A nanobody designed against a universal stress protein

The target was a universal stress protein from Alphaproteobacteria.

Target sequence: MPSSRVFLVVVDDSPEMRAALRFACRRARSSGGQVALLRVIEPAEYQHFASIGNLMRQEARQAAEELLDRLAGEVNSVSGHMPVLYVREGDPREELIKVITEEPSISVLVLGADTGSKGPGPLVTALTGKYVGKLRVPVTIVPGSLTAEQIDQIT

Starting nanobody, numbered sequentially along the chain: QVQLQESGGGLVQAGGSLRLSCTASGRTSSIYIMGWFRQAPGKDREFVAAIGWRTGATDNAGSVKGRFTISRDNAKNTVYLQMNSLKPEDTAVYYCAARGIKTSPSESAYDYWGQGTQVTVSS

Predicted complex (target, then binder):
């Protein structure tokens, strides 16, 4: 296979994201592919701080950059390559579809599923429901309860 | 969760100064923004000043520009509001507030509020 795969991971601070990230890194390493990271900054809900939107945006952007910097090092260590980094602002469902559409090199989407009582999370829910018809790439859903050892055994 | 505790309120003469403090405890790593709001009797709560936890950037309401300064001490999880050249119209209950971030996709963003501290400026 001449073209390499690009595994896209949507990142946040959740434990289920970490499972998805490890899975993607291991798959990228074993296939000679790459990892891409997407952080979506959601608009602030209307609250008393709404009038300081520029300050809020600056803080959210800085937090996203710090998260991505930490994760990029981990991706490089586990997968062997520095990841491609994307930062978007907006609705995570819509921005995810836009990135997949705009970046044809992305070949697989990897999502972590929360295994707690509140369901698997809004992206997993959306992409197994209303948004499934908008996908052009396969989706791998990784249970957040999987340990690093369990992930390593299947990758 | 985050708990906010204000201090430093009191009675002061017009032209005087006060310094309010607000200390955050609990899961403070989730805080984006801390700031101050105030509410005078019979009026709506209004924004006074805010500071970004990571960037240190600040914003002040026009009514207090040049007189009030917000600052932070991240080692103590504390923000300060230095209030100078106080006027009777600054009389209000001052509330510390913090804006948190969601740490997972299943969480909502949330605001935290202190209980308030009274500032009274006599003429």
């Amino acid at each position: 296979m001449p073209s390499s795969r690009v595994f896209l991971v949507v990142v946040d601070d959740s434990p289920e994201m970490r499972a998805a990230l490890r899975f993607a890194c291991r798959r990228a390493r074993s296939s000679g592919g790459q990892v891409a990271l997407l952080r979506v900054i959601e608009p602030a809900e209307y609250q008393h701080f709404a009038s300081i939107g520029n300050l809020m945006r600056q803080e959210a952007r800085q937090a996203a950059e710090e998260l991505l910097d930490r994760l990029a090092g981990e991706v490089n260590s586990v997968s062997g390559h520095m990841p491609v980094l994307y930062v978007r602002e907006g609705d995570p469902r819509e921005e995810l579809i836009k990135v997949i559409t705009e970046e044809p090199s992305i070949s697989v989407l990897v999502l972590g599923a929360d295994t707690g009582s509140k369901g698997p999370g809004p992206l997993v829910t959306a992409l197994t429901g209303k948004y499934v018809g908008k996908l052009r790439v396969p989706v791998t859903i990784v249970p957040g309860s999987l340990t690093a050892e369990q992930i390593d055994q299947i990758t | 969760q985050v708990q906010l505790q204000e201090s430093g309120g009191g009675l002061v003469q017009a032209g005087g100064s006060l310094r309010l403090s607000c200390t955050a405890s609990g899961r403070t790593s989730s805080i984006y923004i801390m700031g101050w709001f105030r509410q005078a009797p019979g009026k709506d709560r209004e924004f006074v000043a805010a500071i970004g936890w990571r960037t240190g950037a600040t914003d002040n309401a026009g009514s207090v520009k040049g007189r009030f300064t917000i600052s932070r001490d991240n080692a103590k999880n504390t923000v300060y509001l230095q209030m100078n050249s106080l006027k009777p119209e600054d009389t209000a209950v001052y509330y510390c507030a913090a804006r948190g971030i969601k740490t997972s996709p299943s969480e909502s963003a949330y605001d935290y509020w202190g209980q308030g501290t009274q500032v009274t400026v006599s003429s």

All structures and effects on binding described here were predicted by computation, and none was measured in an experiment.

The first mutant combined G52Y and G56S in CDR2 with R99T in CDR3, and was predicted to impair binding severely. In the starting design, the glycines had grazed the target helix bearing L55 and E59, while R99 had rested against target M56. The mutant had no reliable pose. New side chains may have crowded the helix, but no single substitution could be blamed, and the starting sequence remained the working design.

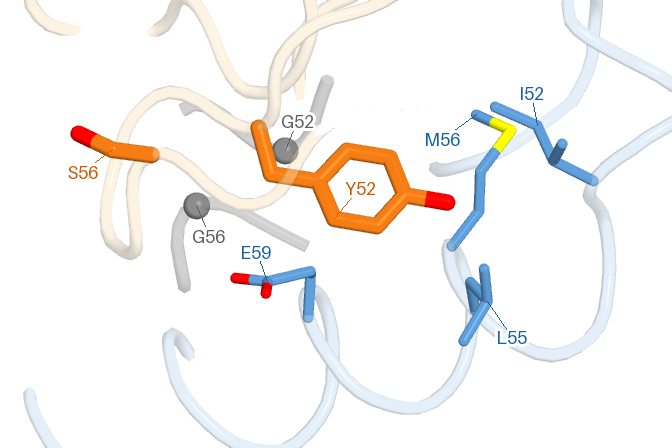
G52Y and G56S beside target I52, L55, M56 and E59, with old side chains in gray, new ones in orange and target residues in blue. In every panel, a dashed line is a polar contact in that particular model; the description keeps to bonds found in a majority of the models.

W53L, in CDR2, left the modelled interaction about as strong as before. The nanobody's hydrogen bond from this position to target E59 used the backbone, so leucine could make it too, suggesting that the tryptophan ring mattered little. Elsewhere, nanobody R99 gained a hydrogen bond to the backbone of target E45, and nanobody D111 met target H48, without a net benefit. The substitution was not kept.

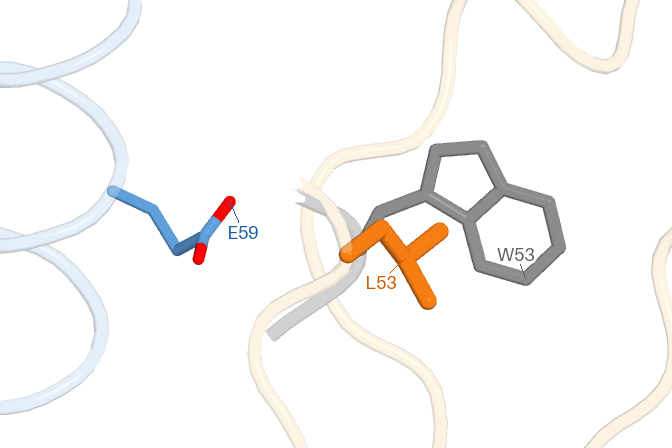
W53L beside target E59.

With D59G, also in CDR2, predicted binding was essentially unchanged. The aspartate had leaned on target I52, whereas glycine only brushed target L55. A charged carboxylate is an indifferent partner for a hydrophobic side chain, which may explain why losing it cost so little. The working design kept D59.

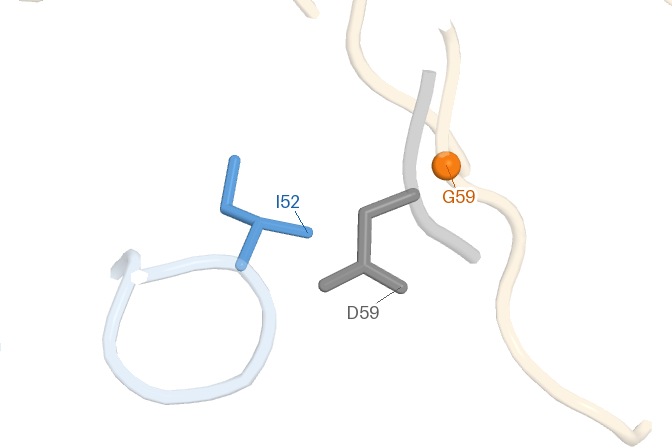
D59G beside target I52.

Together, G35L in CDR1, A50L in CDR2 and T103N in CDR3 were predicted to diminish binding. G35 had made no lasting target contact, A50 had only skimmed target I52 and L55, and T103 had formed a backbone-to-backbone hydrogen bond with target D13. No dependable pose emerged for the mutant. The leucines may have been too bulky for sites that had held tiny residues, though their effect could not be separated from that of T103N. All were discarded.

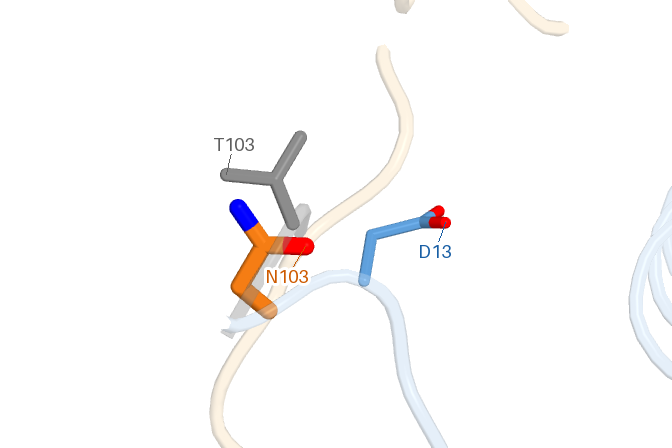
T103N overlaid on the earlier design's pose, beside target D13.

The modelled interaction got weaker with S104A in CDR3. Serine had sat against S14 in a polar target loop, and alanine held no consistent contact there. Since the substitution removed only a hydroxyl, that group probably helped seat CDR3 against the loop, although no specific hydrogen bond was identified. S104 was retained.

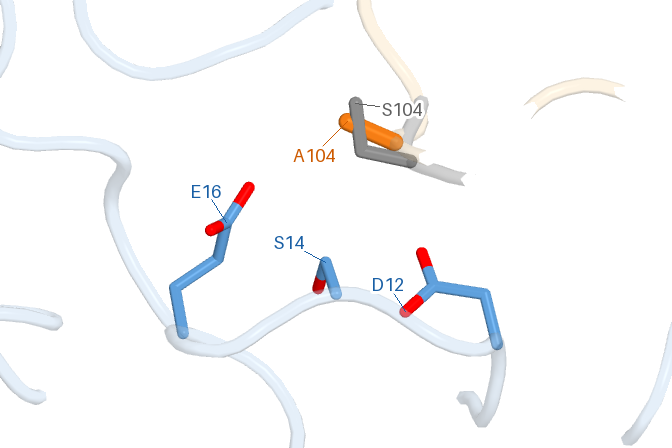
S104A beside target D12, S14 and E16.

A mutant carrying A57S in CDR2 with K102R and T103F in CDR3 was predicted to impair binding. Serine turned a glancing contact at position 57 into a hydrogen bond with target Q58, and arginine preserved the lysine's salt bridge to target E42. Phenylalanine, however, lost the backbone hydrogen bond that T103 had made with target D13 and found no stable replacement. That loss was the likeliest cause, though it was not tested alone. The working design stayed as it was.

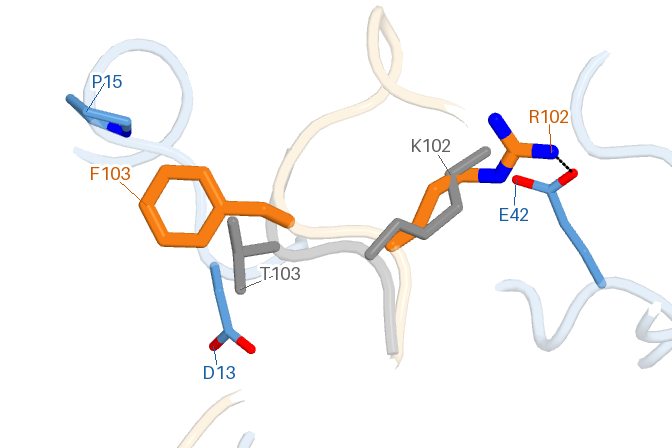
T103F and K102R with target D13, P15 and E42.

G52N on its own sharply weakened the modelled interaction and was rejected. Glycine had lain just within reach of target L55 and E59, and with asparagine the nanobody could no longer be placed with confidence. Taken with the earlier mutant containing G52Y, this suggested that CDR2 either had little room for a side chain here or needed a backbone shape that glycine adopts easily.

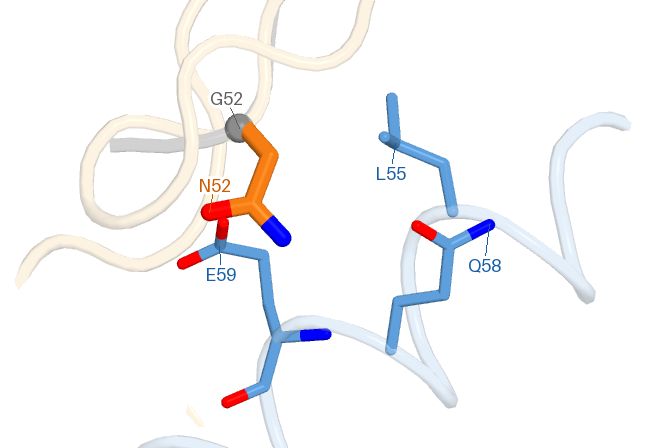
G52N overlaid on the earlier design's pose, beside target L55, Q58 and E59.

Shortening a CDR2 side chain with R54T was predicted to diminish binding. Arginine had made a backbone hydrogen bond to target E59, stretched across Q62 and A63, and ended in a salt bridge with E66. The threonine mutant gave no trustworthy pose and was dropped. A short, branched side chain presumably could not cover the same length of helix.

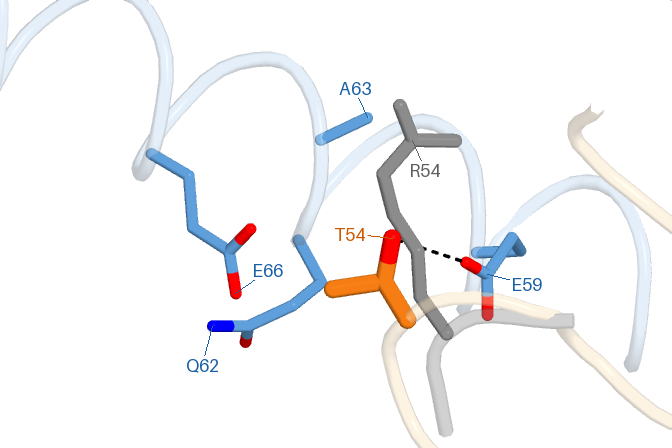
R54T beside target E59, Q62, A63 and E66.

At the same position, R54F made little difference to predicted binding. Phenylalanine kept the backbone hydrogen bond to target E59 and lay against Q62, A63 and E66, despite being unable to form the salt bridge. Nanobody T55 also gained a hydrogen bond to target Q58, and nanobody P105 a contact with target D12. The contrast with threonine implied that covering the helix mattered more than positive charge. R54 stayed in the working design.

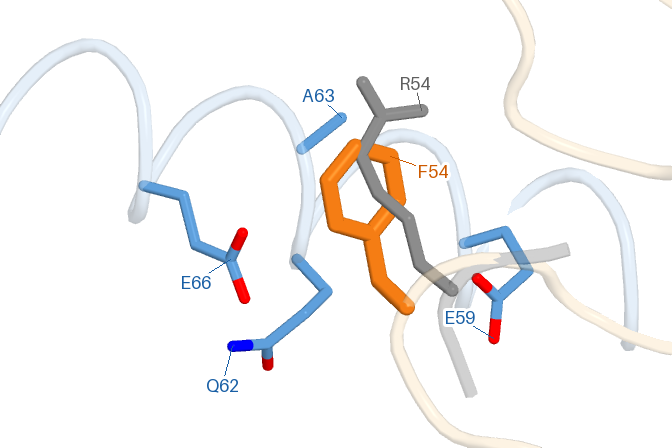
R54F beside target E59, Q62, A63 and E66.

P105S, in CDR3, was predicted neither to boost nor to diminish binding. Serine maintained the proline's contact with target P122 and added a backbone hydrogen bond to target D12. Replacing proline frees a backbone NH but also loosens the loop, and those effects may have cancelled. The substitution was not carried forward.

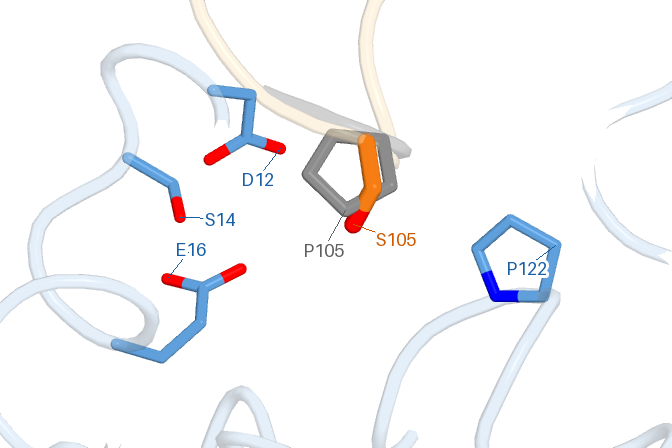
P105S beside target D12, S14, E16 and P122.

T55I in CDR2 made the modelled interaction weaker. Threonine had hydrogen-bonded to target E59 through both its backbone and its side chain, while touching E59 and Q62. Isoleucine retained the backbone bond and the packing, extending it to target Q58, but had no hydroxyl to offer. That extra packing, along with a contact between nanobody P105 and target D12, apparently did not make up for the carboxylate's lost partner. T55 was kept.

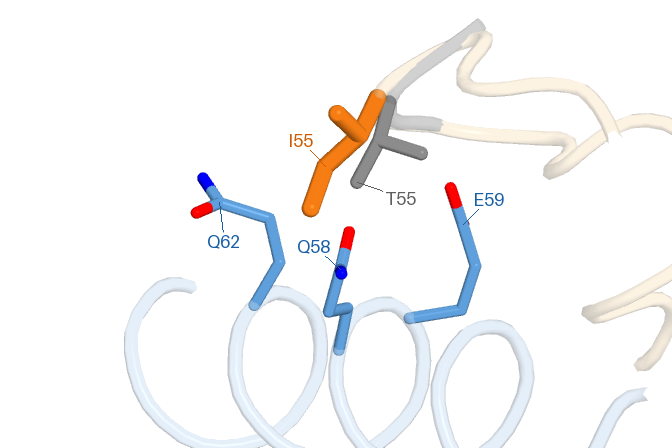
T55I beside target Q58, E59 and Q62.

Y32A, in CDR1, was predicted to improve binding. Tyrosine had pressed against target E59, A60 and A63, whereas alanine sat against M56 and E59. Nanobody I101 also came into contact with target M56. Removing the ring may have let CDR1 and CDR3 settle more snugly around the methionine, a good partner for nonpolar side chains. This mutant became the working design.

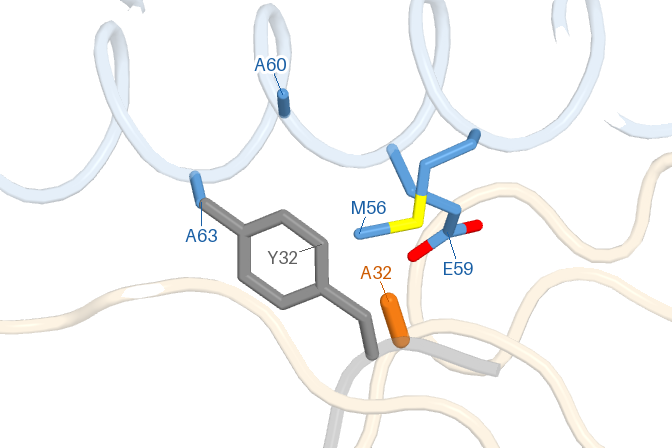
Y32A beside target M56, E59, A60 and A63.

On that background, P105Y was predicted to boost binding greatly. Proline had touched only target D12 and P122. Tyrosine reached in among V10, V11, D12, V40, P92 and L123, and hydrogen-bonded to the backbones of V11 and V40 as well as to R39. Its own backbone bonded to target D12, which nanobody S104 now contacted too. The site seemed to suit a ring with a polar tip, offering nonpolar walls and hydrogen-bond partners that neither proline nor serine had reached. P105Y joined Y32A in the working design.

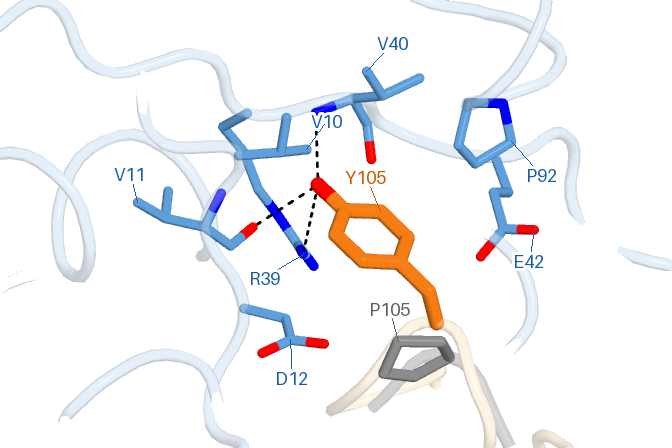
P105Y with target V10, V11, D12, R39, V40, E42 and P92.

The modelled interaction grew stronger when I33L in CDR1 was combined with G100E and D111Q in CDR3. Leucine kept the isoleucine's contacts with target I52, L55 and M56 and added F49. Glutamine also reached target F49, where aspartate had made no regular contact, while position 100 only grazed target M56 before and after. Fuller coverage of the hydrophobic F49 ring was a plausible explanation, but the individual contributions were unresolved. All three substitutions entered the working design.

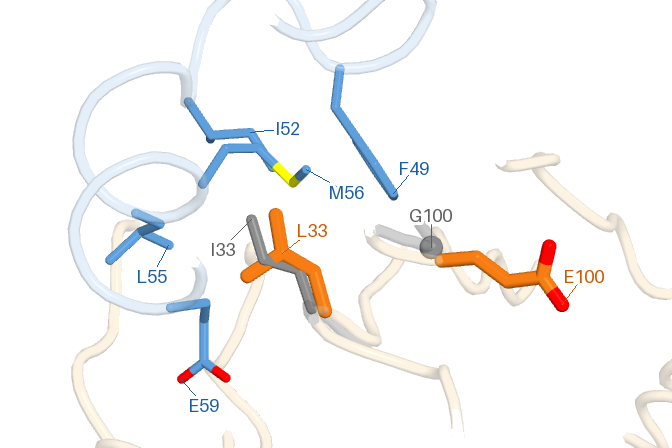
I33L and G100E with target F49, I52, L55, M56 and E59.

Y105R was predicted to impair binding heavily. Arginine formed a salt bridge with target D12, kept the backbone bond to it, hydrogen-bonded to the V10 backbone and touched P122 and L123. It gave up the tyrosine's packing against V10, V11, V40 and P92, along with the hydrogen bonds to V11, V40 and R39. A flexible, charged side chain was probably a poor fit for this partly nonpolar site, even with an acidic partner nearby. Y105 stayed.

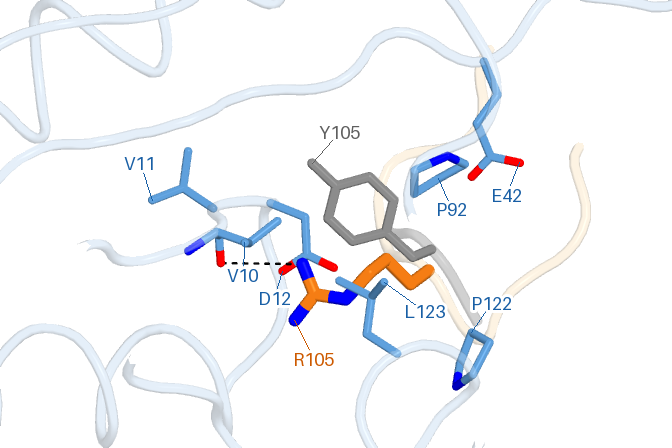
Y105R with target V10, V11, D12, E42, P92, P122 and L123.

Combining G52E, K102R and Y105F left the modelled interaction far weaker, and the mutant was set aside. It had no credible pose from which to read new contacts. Phenylalanine lacked the hydroxyl behind the tyrosine's side-chain hydrogen bonds, and glutamate put a negative charge where glycine had skirted target E59. K102R seemed less suspect, having preserved the salt bridge to target E42 earlier. Because G52N alone had been so damaging, G52E might have accounted for the whole result, leaving the cost of Y105F unknown.

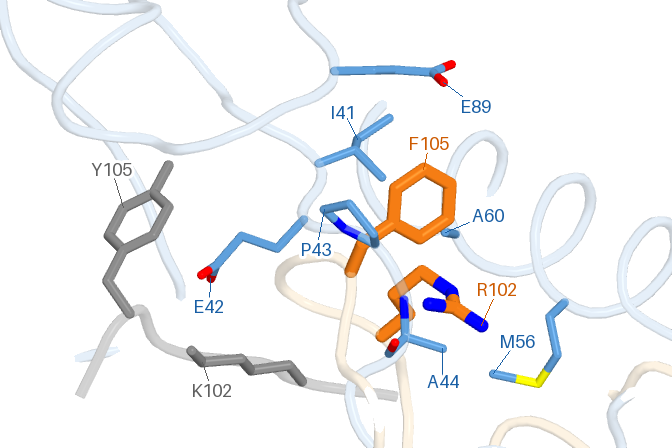
Y105F and K102R overlaid on the earlier design's pose, with target residues including I41, E42, P43 and A44.

Predicted binding held roughly steady with R99V in CDR3. Valine lay against target F49 and M56 just as arginine had, and nanobody W113 picked up a contact with target H48. Position 99 therefore seemed to supply mainly nonpolar surface, with little need for charge. The working design kept R99.

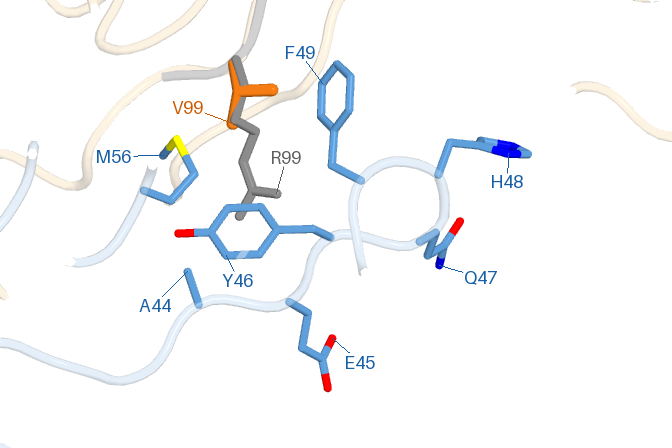
R99V with target residues including Y46, H48, F49 and M56.

L33M, in CDR1, had no appreciable effect on the modelled interaction. Methionine still touched target I52 and M56 but lost the leucine's contacts with F49 and L55. The contacts did not explain why that loss cost so little, and L33 was retained.

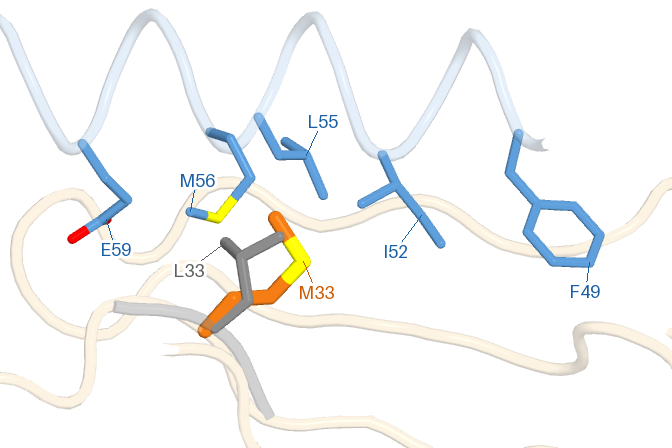
L33M with target F49, I52, L55, M56 and E59.

The best design overall carried Y32A, I33L, G100E, P105Y and D111Q. It had a confidently modelled interface and was predicted to bind far more strongly than the starting nanobody.

Final sequence: QVQLQESGGGLVQAGGSLRLSCTASGRTSSIALMGWFRQAPGKDREFVAAIGWRTGATDNAGSVKGRFTISRDNAKNTVYLQMNSLKPEDTAVYYCAAREIKTSYSESAYQYWGQGTQVTVSS

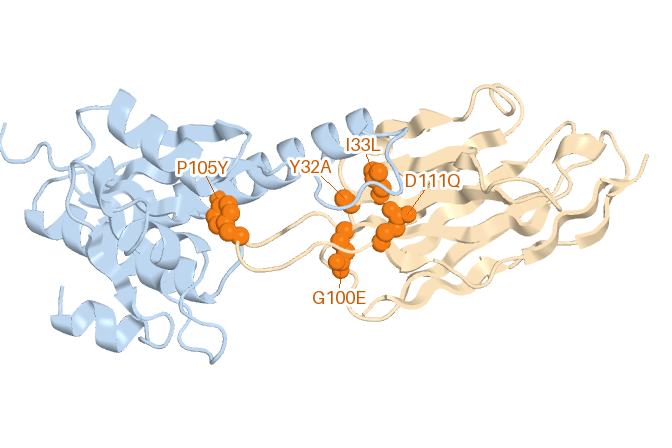
The whole final complex, with the target in pale blue, the nanobody in pale orange and the side chains that differ from the start as orange spheres.

Above all, the predictions favored tyrosine at nanobody position 105, with its ring among target V10, V11, V40, P92 and L123 and its hydroxyl available for hydrogen bonds. Proline, serine and arginine were poorer choices. Alongside it, the favored CDR3 kept S104 against the target loop around D12, the T103 backbone paired with target D13, and a basic residue at 102 facing target E42.

Along the target helix from E59 to E66, the models preferred glycine at nanobody position 52, a large side chain such as arginine or phenylalanine at 54, and the threonine hydroxyl at 55. The hydrophobic patch of target F49, I52, L55 and M56 was best served by alanine at nanobody position 32 and an aliphatic side chain such as leucine or methionine at 33, supported by framework F37 and F47 and by I101 and Q111 in CDR3. Nanobody positions 53, 59 and 99 tolerated the single substitutions tried. The predictions argued against adding a side chain at 52, shortening 54 to threonine, removing the hydroxyl at 55 or 104, and trading the ring at 105 for a salt bridge.